The binder covers a surface of the Fe-S cluster assembly protein HesB, from Thermomonosporaceae, that is built mostly from two loops, with a few residues from nearby helices. Prolines, a phenylalanine and small aliphatic side chains make much of it nonpolar, and several arginines add positive charge.

The target sequence, which may be one domain of the protein: MNTTDLPLPDLDVPGGDLAFVLGVLFNQRVRAELAWSAPGRLADRHGGLDVATLADADPARLQEMMRRPPAVHPFAATMAARVIGVCARLQAEHGGRAAALWDDHPSAEVLAQRLTTLPGIGVHKANVAVALLRDHYGLPLADGGSFTARALAACPRLRQVLMT

The starting design, a minibinder of 68 residues: MTRREEALDFIRIYFSFLGLDPAEKLTEQEINNLKDLYSEGVDDEGLSPEEASERLVDAIEEIKKAKQ

Here is the predicted structure of the unmutated complex.
């Protein structure tokens, strides 16, 4: 039985931490399987996922890159702006590293708060991210027990991933 | 671009994201209905192009579900 059919990124490869954050961002108005494959498609076109480079990207050029078939996301204008904004925030406040959001072992609630400061990541997306980092990736996030239920309420598709 | 051209452009982008060909999945009548839906949303209901495109996604997924 296949219980992990979402193409979740490997956090331990270069750019995998940013790919995770972008997968959370892109999981909007589209099927989860396609949203989670989209960061890899962006990486292939952009030559990797680099926070500093994306923070400085030209919005029109990034939008056009994301629109070309096969499209990275159907709402490319909005998502290009959000990718740039997320990376600009990571550059300014998290040392240019997406992993800096979680690698100091915050509580689950602190991690959720950090995630909601990112453009395009609201409470529901933050709950999904925390539950995945805790339950799928095994991060030691204190007081995170309620996040599994919050994530399943926001995205029932995750049941197959979060049931272990 | 006309509203109908905007709609068709979005349909092509969305199907490319899905890895599917719209000509293989939608009839001409369904495509015309989608163009009308988009045009009415923007011109008559005051939706932004993005809001109108979101309605296209919902309508396309409804069509696909009905054909399964």
């Amino acid at each position: 039985m296949n219980t992990t059919d979402l193409p979740l990124p490997d956090l331990d490869v270069p750019g995998g931490d940013l790919a995770f954050v972008l997968g959370v961002l892109f999981n909007q108005r589209v099927r989860a399987e396609l949203a989670w494959s989209a960061p890899g498609r962006l990486a292939d076109r952009h030559g990797g996922l680099d926070v500093a480079t994306l923070a400085d990207a030209d919005p029109a050029r990034l939008q056009e890159m994301m629109r070309r078939p096969p499209a990275v996301h159907p709402f490319a204008a909005t998502m290009a702006a959000r990718v740039i904004g997320v990376c600009a925030r990571l550059q300014a406040e998290h040392g240019g590293r997406a992993a800096a959001l979680w690698d100091d072992h915050p509580s689950a609630e602190v991690l959720a708060q950090r995630l909601t400061t990112l453009p395009g990541i609201g409470v529901h997306k933050a709950n999904v991210a925390v539950a995945l980092l805790r339950d799928h990736y095994g991060l030691p996030l204190a007081d995170g027990g309620s996040f599994t239920a919050r994530a399943l309420a926001a995205c029932p598709r995750l049941r197959q991933v979060l049931m272990t | 671009m006309t509203r109908r051209e905007e709609a068709l452009d979005f349909i092509r982008i969305y199907f490319s994201f899905l890895g599917l060909d719209p000509a293989e999945k939608l009839t001409e009548q369904e495509i015309n209905n989608l163009k009308d839906l988009y045009s009415e949303g923007v011109d008559d209901e005051g939706l932004s192009p993005e809001e109108a495109s979101e309605r296209l996604v919902d309508a396309i997924e409804e069509i696909k579900k009905a054909k399964q």

All structures and effects on binding here are predictions, not measurements, and may be mistaken.

The binder meets the target with its first and third helices. Helix 1 lies mainly along the target's stretch from Arg67 to Phe75, while helix 3 reaches target Arg29, Phe75 and Thr78. Each round alters the parent, meaning the best design so far, and is judged against it.

Round 1 makes the substitution Ile13Glu in helix 1, where the isoleucine only grazes target Arg67, Ala71 and Pro74. Predicted binding is sharply reduced. The variant cannot be placed on the target with confidence. A glutamate might seem a natural partner for Arg67, but it probably ends up beside the nonpolar alanine and proline, where shedding water from a charged group is costly.

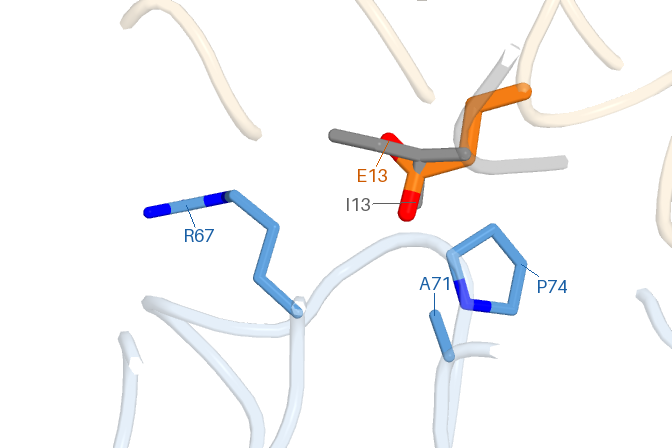
Ile13Glu beside target Arg67, Ala71 and Pro74, with the old side chain in gray, the new one in orange and the target's residues in blue. These views use one predicted model apiece and draw its polar contacts as dashes; only those that persist from model to model count as bonds in the text.

Round 2 tries Phe17Tyr. This helix 1 phenylalanine nestles among target Val30, Leu34, Ala71, Val72, His73 and Pro74. The variant is a far poorer predicted binder, and no reliable complex emerges. Tyrosine adds only a hydroxyl, which suggests that this largely nonpolar pocket has either no room or no hydrogen-bonding partner for it.

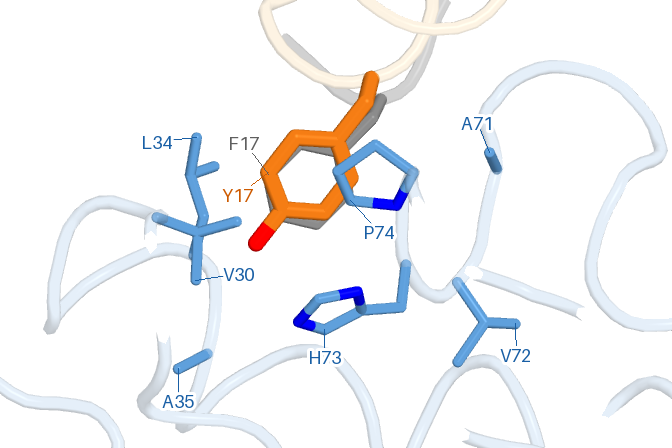
Phe17Tyr among target residues that include Val30, Leu34, Val72 and Pro74.

Round 3 moves to helix 3 with Glu50Arg. The glutamate rests against target Phe75 and forms a hydrogen bond with target Thr78. The result is expected to be a weaker binder. The arginine still lies on Phe75, but the hydrogen bond is gone and its positive charge comes close to target Arg82. Both the lost bond and the repulsion plausibly contribute.

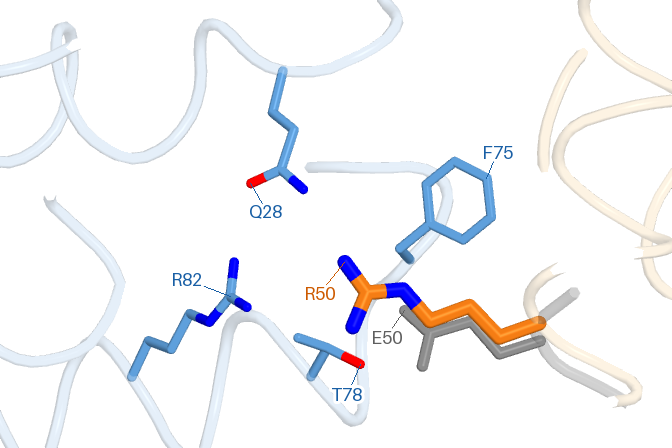
Glu50Arg with target Gln28, Phe75, Thr78 and Arg82.

In round 4, Lys64Arg changes a residue farther along helix 3 that has no lasting contact with the target. Predicted binding is essentially unchanged, and the parent keeps its lysine. The arginine finds no steady partner either, so exchanging one positive side chain for another here seems to matter little.

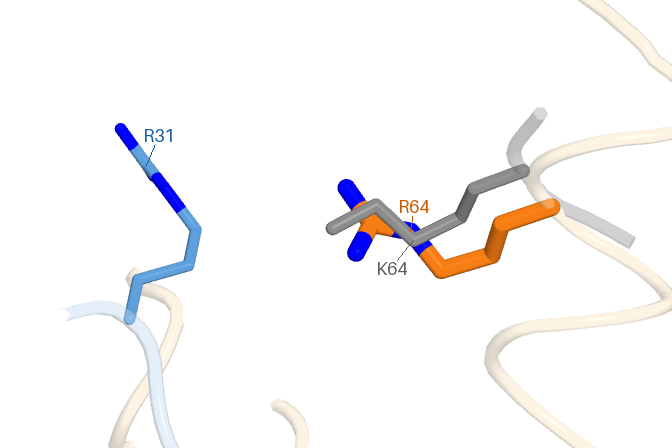
Lys64Arg, shown with target Arg31.

Round 5 tests Phe17Val, at the ring that sits between target Val30 and Leu34 and the loop from Ala71 to Pro74. The substitution is predicted to diminish binding greatly. No trustworthy pose is found. Valine is nonpolar but short and branched, and it probably cannot span the pocket as the ring does. Taken with the tyrosine result, this points to a need for shape as well as hydrophobicity.

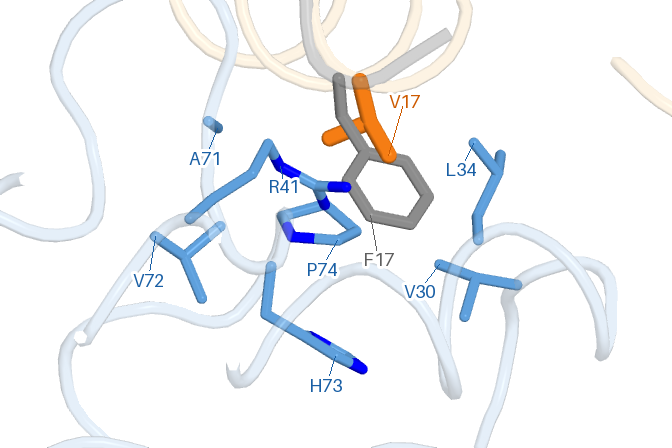
Phe17Val with target Val30, Leu34, Arg41 and the loop from Ala71 to Pro74.

Round 6 combines Asp9Ser, Phe10Ile and Leu18Val in helix 1. In the parent, Asp9 forms a salt bridge with target Arg67, Phe10 lies against target Pro74 and Phe75, and Leu18 brushes target Leu34. The combination is far inferior by the score, and its position on the target is uncertain. Losing a charge pair and an aromatic ring together is a likely cause, although the three substitutions cannot be weighed separately.

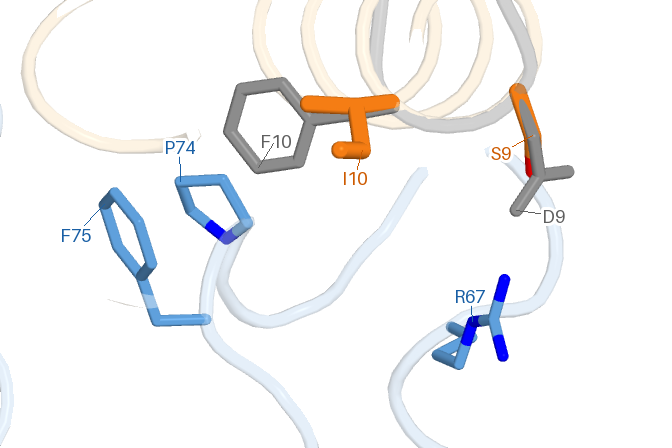
Phe10Ile and Asp9Ser, laid onto the parent's pose, with target Arg67, Pro74 and Phe75.

Round 7 makes Glu50Lys, replacing the glutamate that contacts target Phe75 and hydrogen-bonds to Thr78. Predicted binding is reduced. There is no dependable pose from which to read the lysine's contacts. Still, both positive residues tried here lose ground, which fits a site that prefers a hydrogen-bond acceptor for Thr78 and a negative charge near target Arg82.

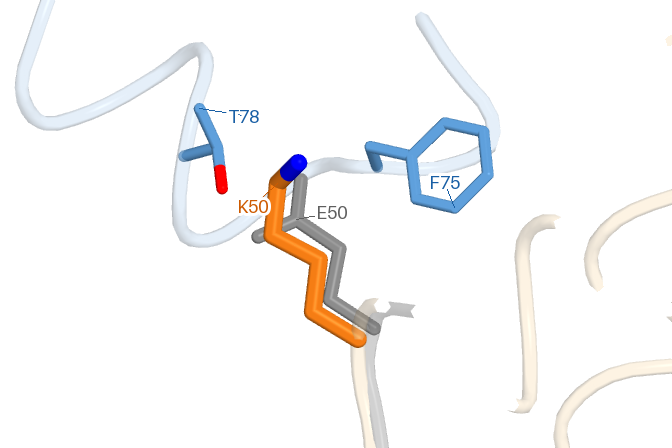
Glu50Lys next to target Phe75 and Thr78.

Round 8 introduces Phe10Val alone, at the helix 1 ring that covers target Pro74 and Phe75. This is expected to be a much weaker binder, and the modelling does not settle on a bound arrangement. Aromatic rings pack well against both proline and phenylalanine, and valine probably leaves much of that surface uncovered. The result makes Phe10Ile a plausible contributor in round 6.

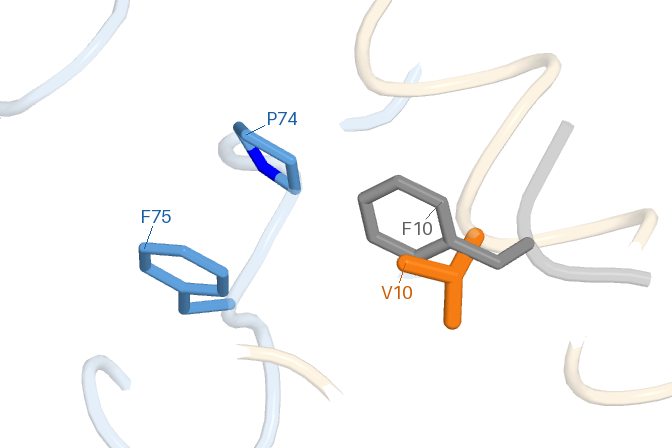
Phe10Val facing target Pro74 and Phe75.

Round 9 brings together Tyr14Met, Phe17Leu and Asp58Glu. On helix 1, Tyr14 leans on target Pro74 and Phe17 occupies its pocket; on helix 3, Asp58 forms a salt bridge with target Arg29. Predicted binding falls steeply, with no credible pose. Given the other results at position 17, the leucine is a natural suspect, but removing the tyrosine ring or lengthening the acid could also be costly.

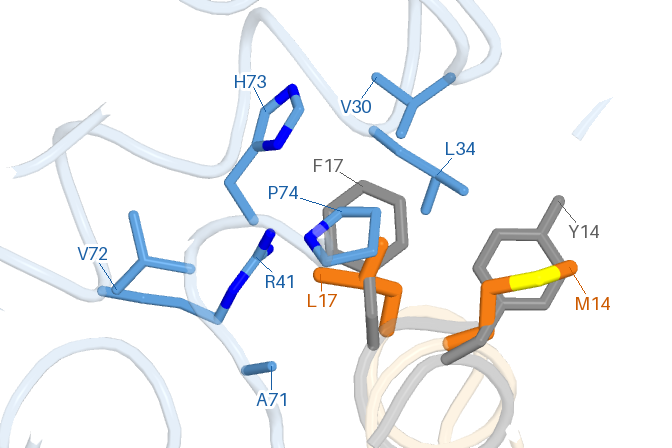
Phe17Leu and Tyr14Met with target residues including Val30, Leu34, His73 and Pro74.

Round 10 tries Ser16Thr, Phe17Tyr and Ser53Lys. Ser16, beside the pocket-filling Phe17 in helix 1, touches target Pro69 and hydrogen-bonds to the backbone of target Ala71. Ser53 in helix 3 just reaches target Phe75. The variant is a far poorer predicted binder and cannot be positioned reliably. Phe17Tyr alone produces a large loss, so little can be inferred about the other two substitutions.

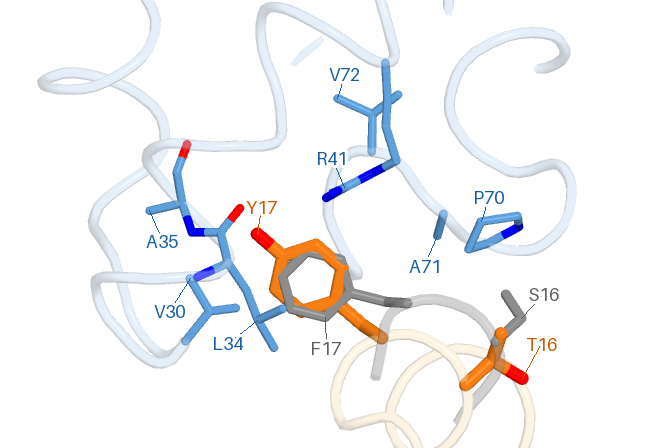
Phe17Tyr and Ser16Thr with target residues including Val30, Leu34, Pro70 and Ala71.

Round 11 makes Ile13Val, at the helix 1 residue in light contact with target Arg67, Ala71 and Pro74. Predicted binding is improved, and this variant becomes the parent. Valine touches the same residues just as lightly, so the contacts do not explain the gain. Perhaps a smaller side chain that remains nonpolar, unlike the glutamate of round 1, lets its neighbours settle more comfortably on the loop.

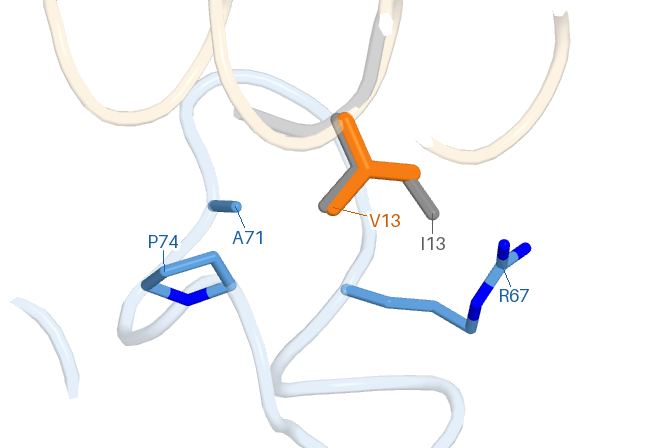
Ile13Val beside target Arg67, Ala71 and Pro74.

Round 12 applies Ser16Ala to the parent carrying Val13. The serine sits against target Pro69 and makes a hydrogen bond to the backbone of target Ala71. The change is predicted to diminish binding severely, and it leaves no convincing pose. Alanine generally suits a helix well, so the loss more likely comes from the missing hydroxyl, whose hydrogen bond may hold helix 1 in register with the target loop.

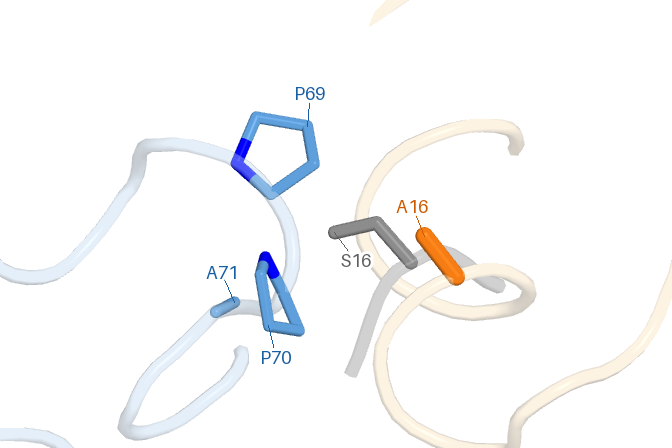
Ser16Ala with target Pro69, Pro70 and Ala71.

In round 13, Glu54Asp shortens a helix 3 side chain that lies against target Arg29 and Phe75. The variant is inferior by the score. This is despite a new salt bridge between the aspartate and Arg29, with the contact on Phe75 retained, so the contacts alone do not account for it. Aspartate's lower helix propensity may outweigh an exposed charge pair.

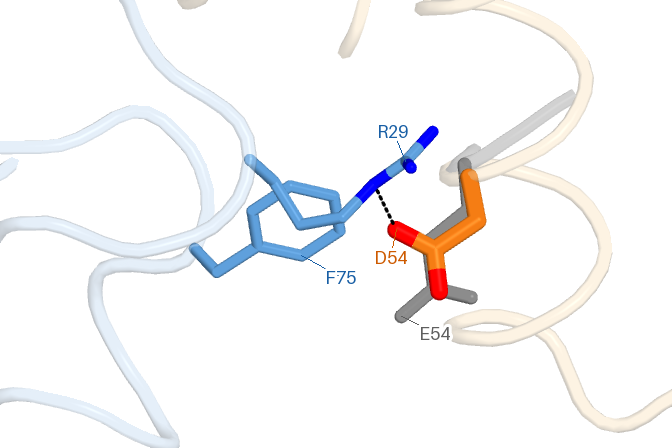
Glu54Asp with target Arg29 and Phe75.

Round 14 makes Phe17Tyr again, now with Val13 one helical turn away. The phenylalanine still contacts target Val30, Leu34 and Ala71 through Pro74. Once more the tyrosine variant is expected to be a much weaker binder, with no well-defined complex. Trimming the neighbouring side chain apparently does not help the pocket accept a hydroxyl.

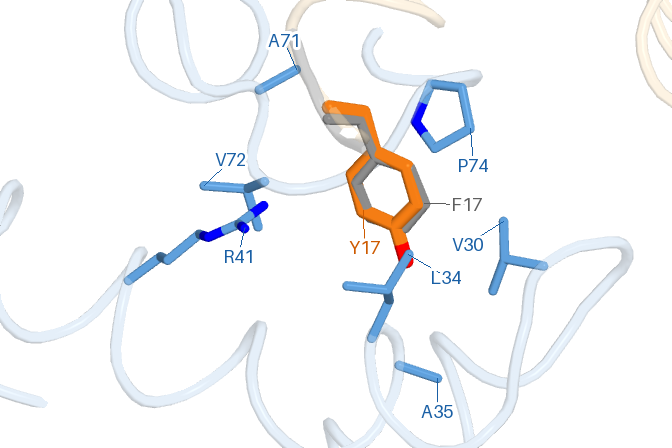
Phe17Tyr with target residues including Val30, Leu34, Ala35 and Arg41.

Round 15 combines Glu6Gln, Ser53Ala and Val57Leu. Glu6 in helix 1 has no persistent target contact, while on helix 3 Ser53 skims target Phe75 and Val57 presses against it. The trio is predicted to boost binding, and all three substitutions pass into the parent. Gln6 remains without a partner, Ala53 still skims Phe75, and Leu57 takes over the valine's contact. Leucine may cover the ring more fully, and both alanine and leucine favor a helix more than the residues they replace, but no single substitution can be credited.

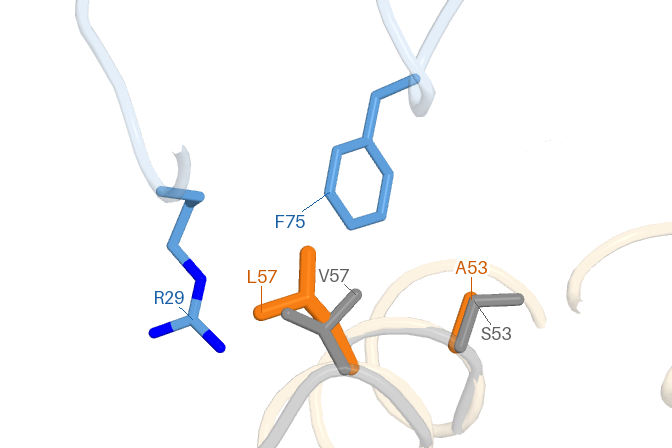
Val57Leu and Ser53Ala near target Arg29 and Phe75.

Round 16 tests Ser16Gly, Phe17Gly and Glu54Phe. In the parent, Ser16 touches target Pro69 and bonds to the Ala71 backbone, and Phe17 fills the pocket. Glu54 lies on target Arg29 and Phe75, with a hydrogen bond from its own backbone to Arg29. Predicted binding is greatly reduced, and the binder has no assured placement. The glycines remove two side chains that single substitutions already mark as important, and they probably loosen helix 1. The effect of Phe54 cannot be separated from theirs.

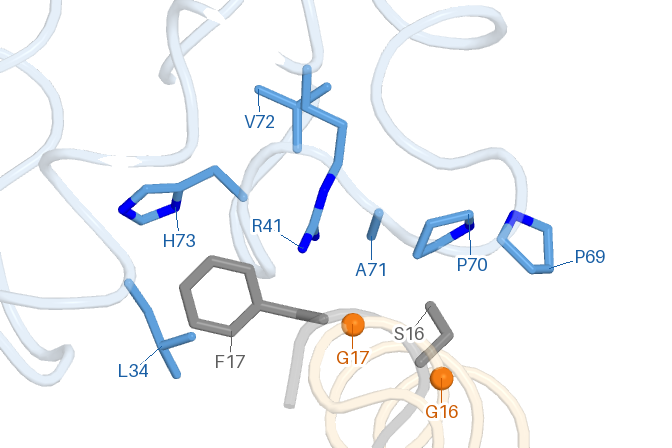
Phe17Gly and Ser16Gly, laid onto the parent's pose, with target Leu34, Arg41 and Pro69 through His73.

Round 17 makes Glu40Lys, reversing a charge on helix 2 at a position with no stable contact to the target. The variant is a better predicted binder and becomes the parent. The lysine makes no stable contact either, so the interface offers no direct explanation. The binder is rich in acidic residues, and a lysine here may ease repulsion within its own fold, though that is conjecture.

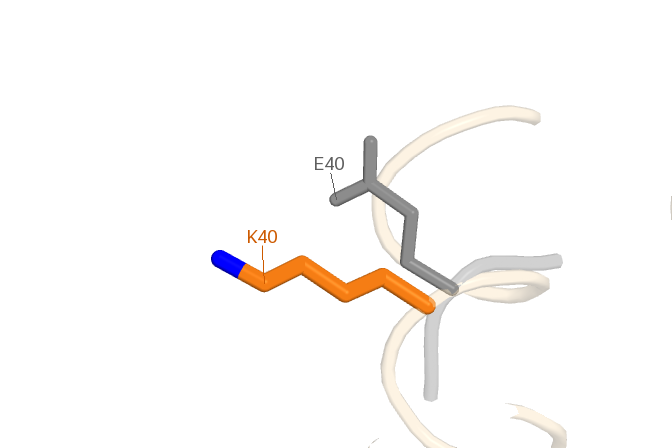
Glu40Lys, with no target residue near enough to be drawn.

The best design overall carries Glu6Gln, Ile13Val, Glu40Lys, Ser53Ala and Val57Leu. It is a far better predicted binder than the starting design, and its interface is modelled with confidence. The main starting contacts persist, and binder Val13 now sits against target Pro74.

Its sequence: MTRREQALDFIRVYFSFLGLDPAEKLTEQEINNLKDLYSKGVDDEGLSPEEAAERLLDAIEEIKKAKQ

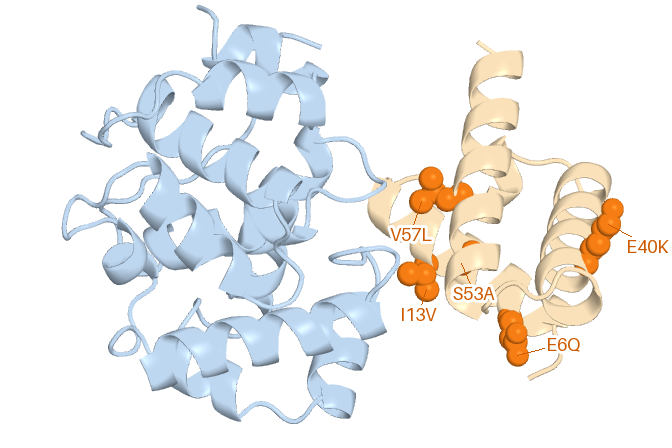
The whole final complex, with the target in pale blue, the binder in pale orange and the side chains that differ from the start as orange spheres.

Against this target, the predictions favor a binder that fits nonpolar side chains closely around target Pro74 and Phe75 and into the adjoining pocket lined by Val30 and Leu34. Binder position 17 calls for phenylalanine, since both tyrosine and valine bring large predicted losses. Position 10 likewise favors phenylalanine over valine, and position 16 favors a serine that can hydrogen-bond to the backbone of target Ala71. Position 13 does best with a small nonpolar residue, valine ahead of isoleucine, and poorly with glutamate.

On helix 3, the predictions favor glutamate at position 50, facing target Thr78, and glutamate over aspartate at position 54. Binder Ala53 and Leu57 suit the surface at target Phe75, though their support comes only as a group with Gln6. The best design also keeps Tyr14 on target Pro74 and the salt bridges from Asp9 to target Arg67 and from Asp58 to target Arg29, none of them tested alone. The changes to avoid are shrinking either phenylalanine, adding a hydroxyl at 17, removing the one at 16, and placing negative charge at 13 or positive charge at 50. The predicted gains come from modest adjustments beside these anchors and from a charge change away from the interface, with the anchors themselves left intact.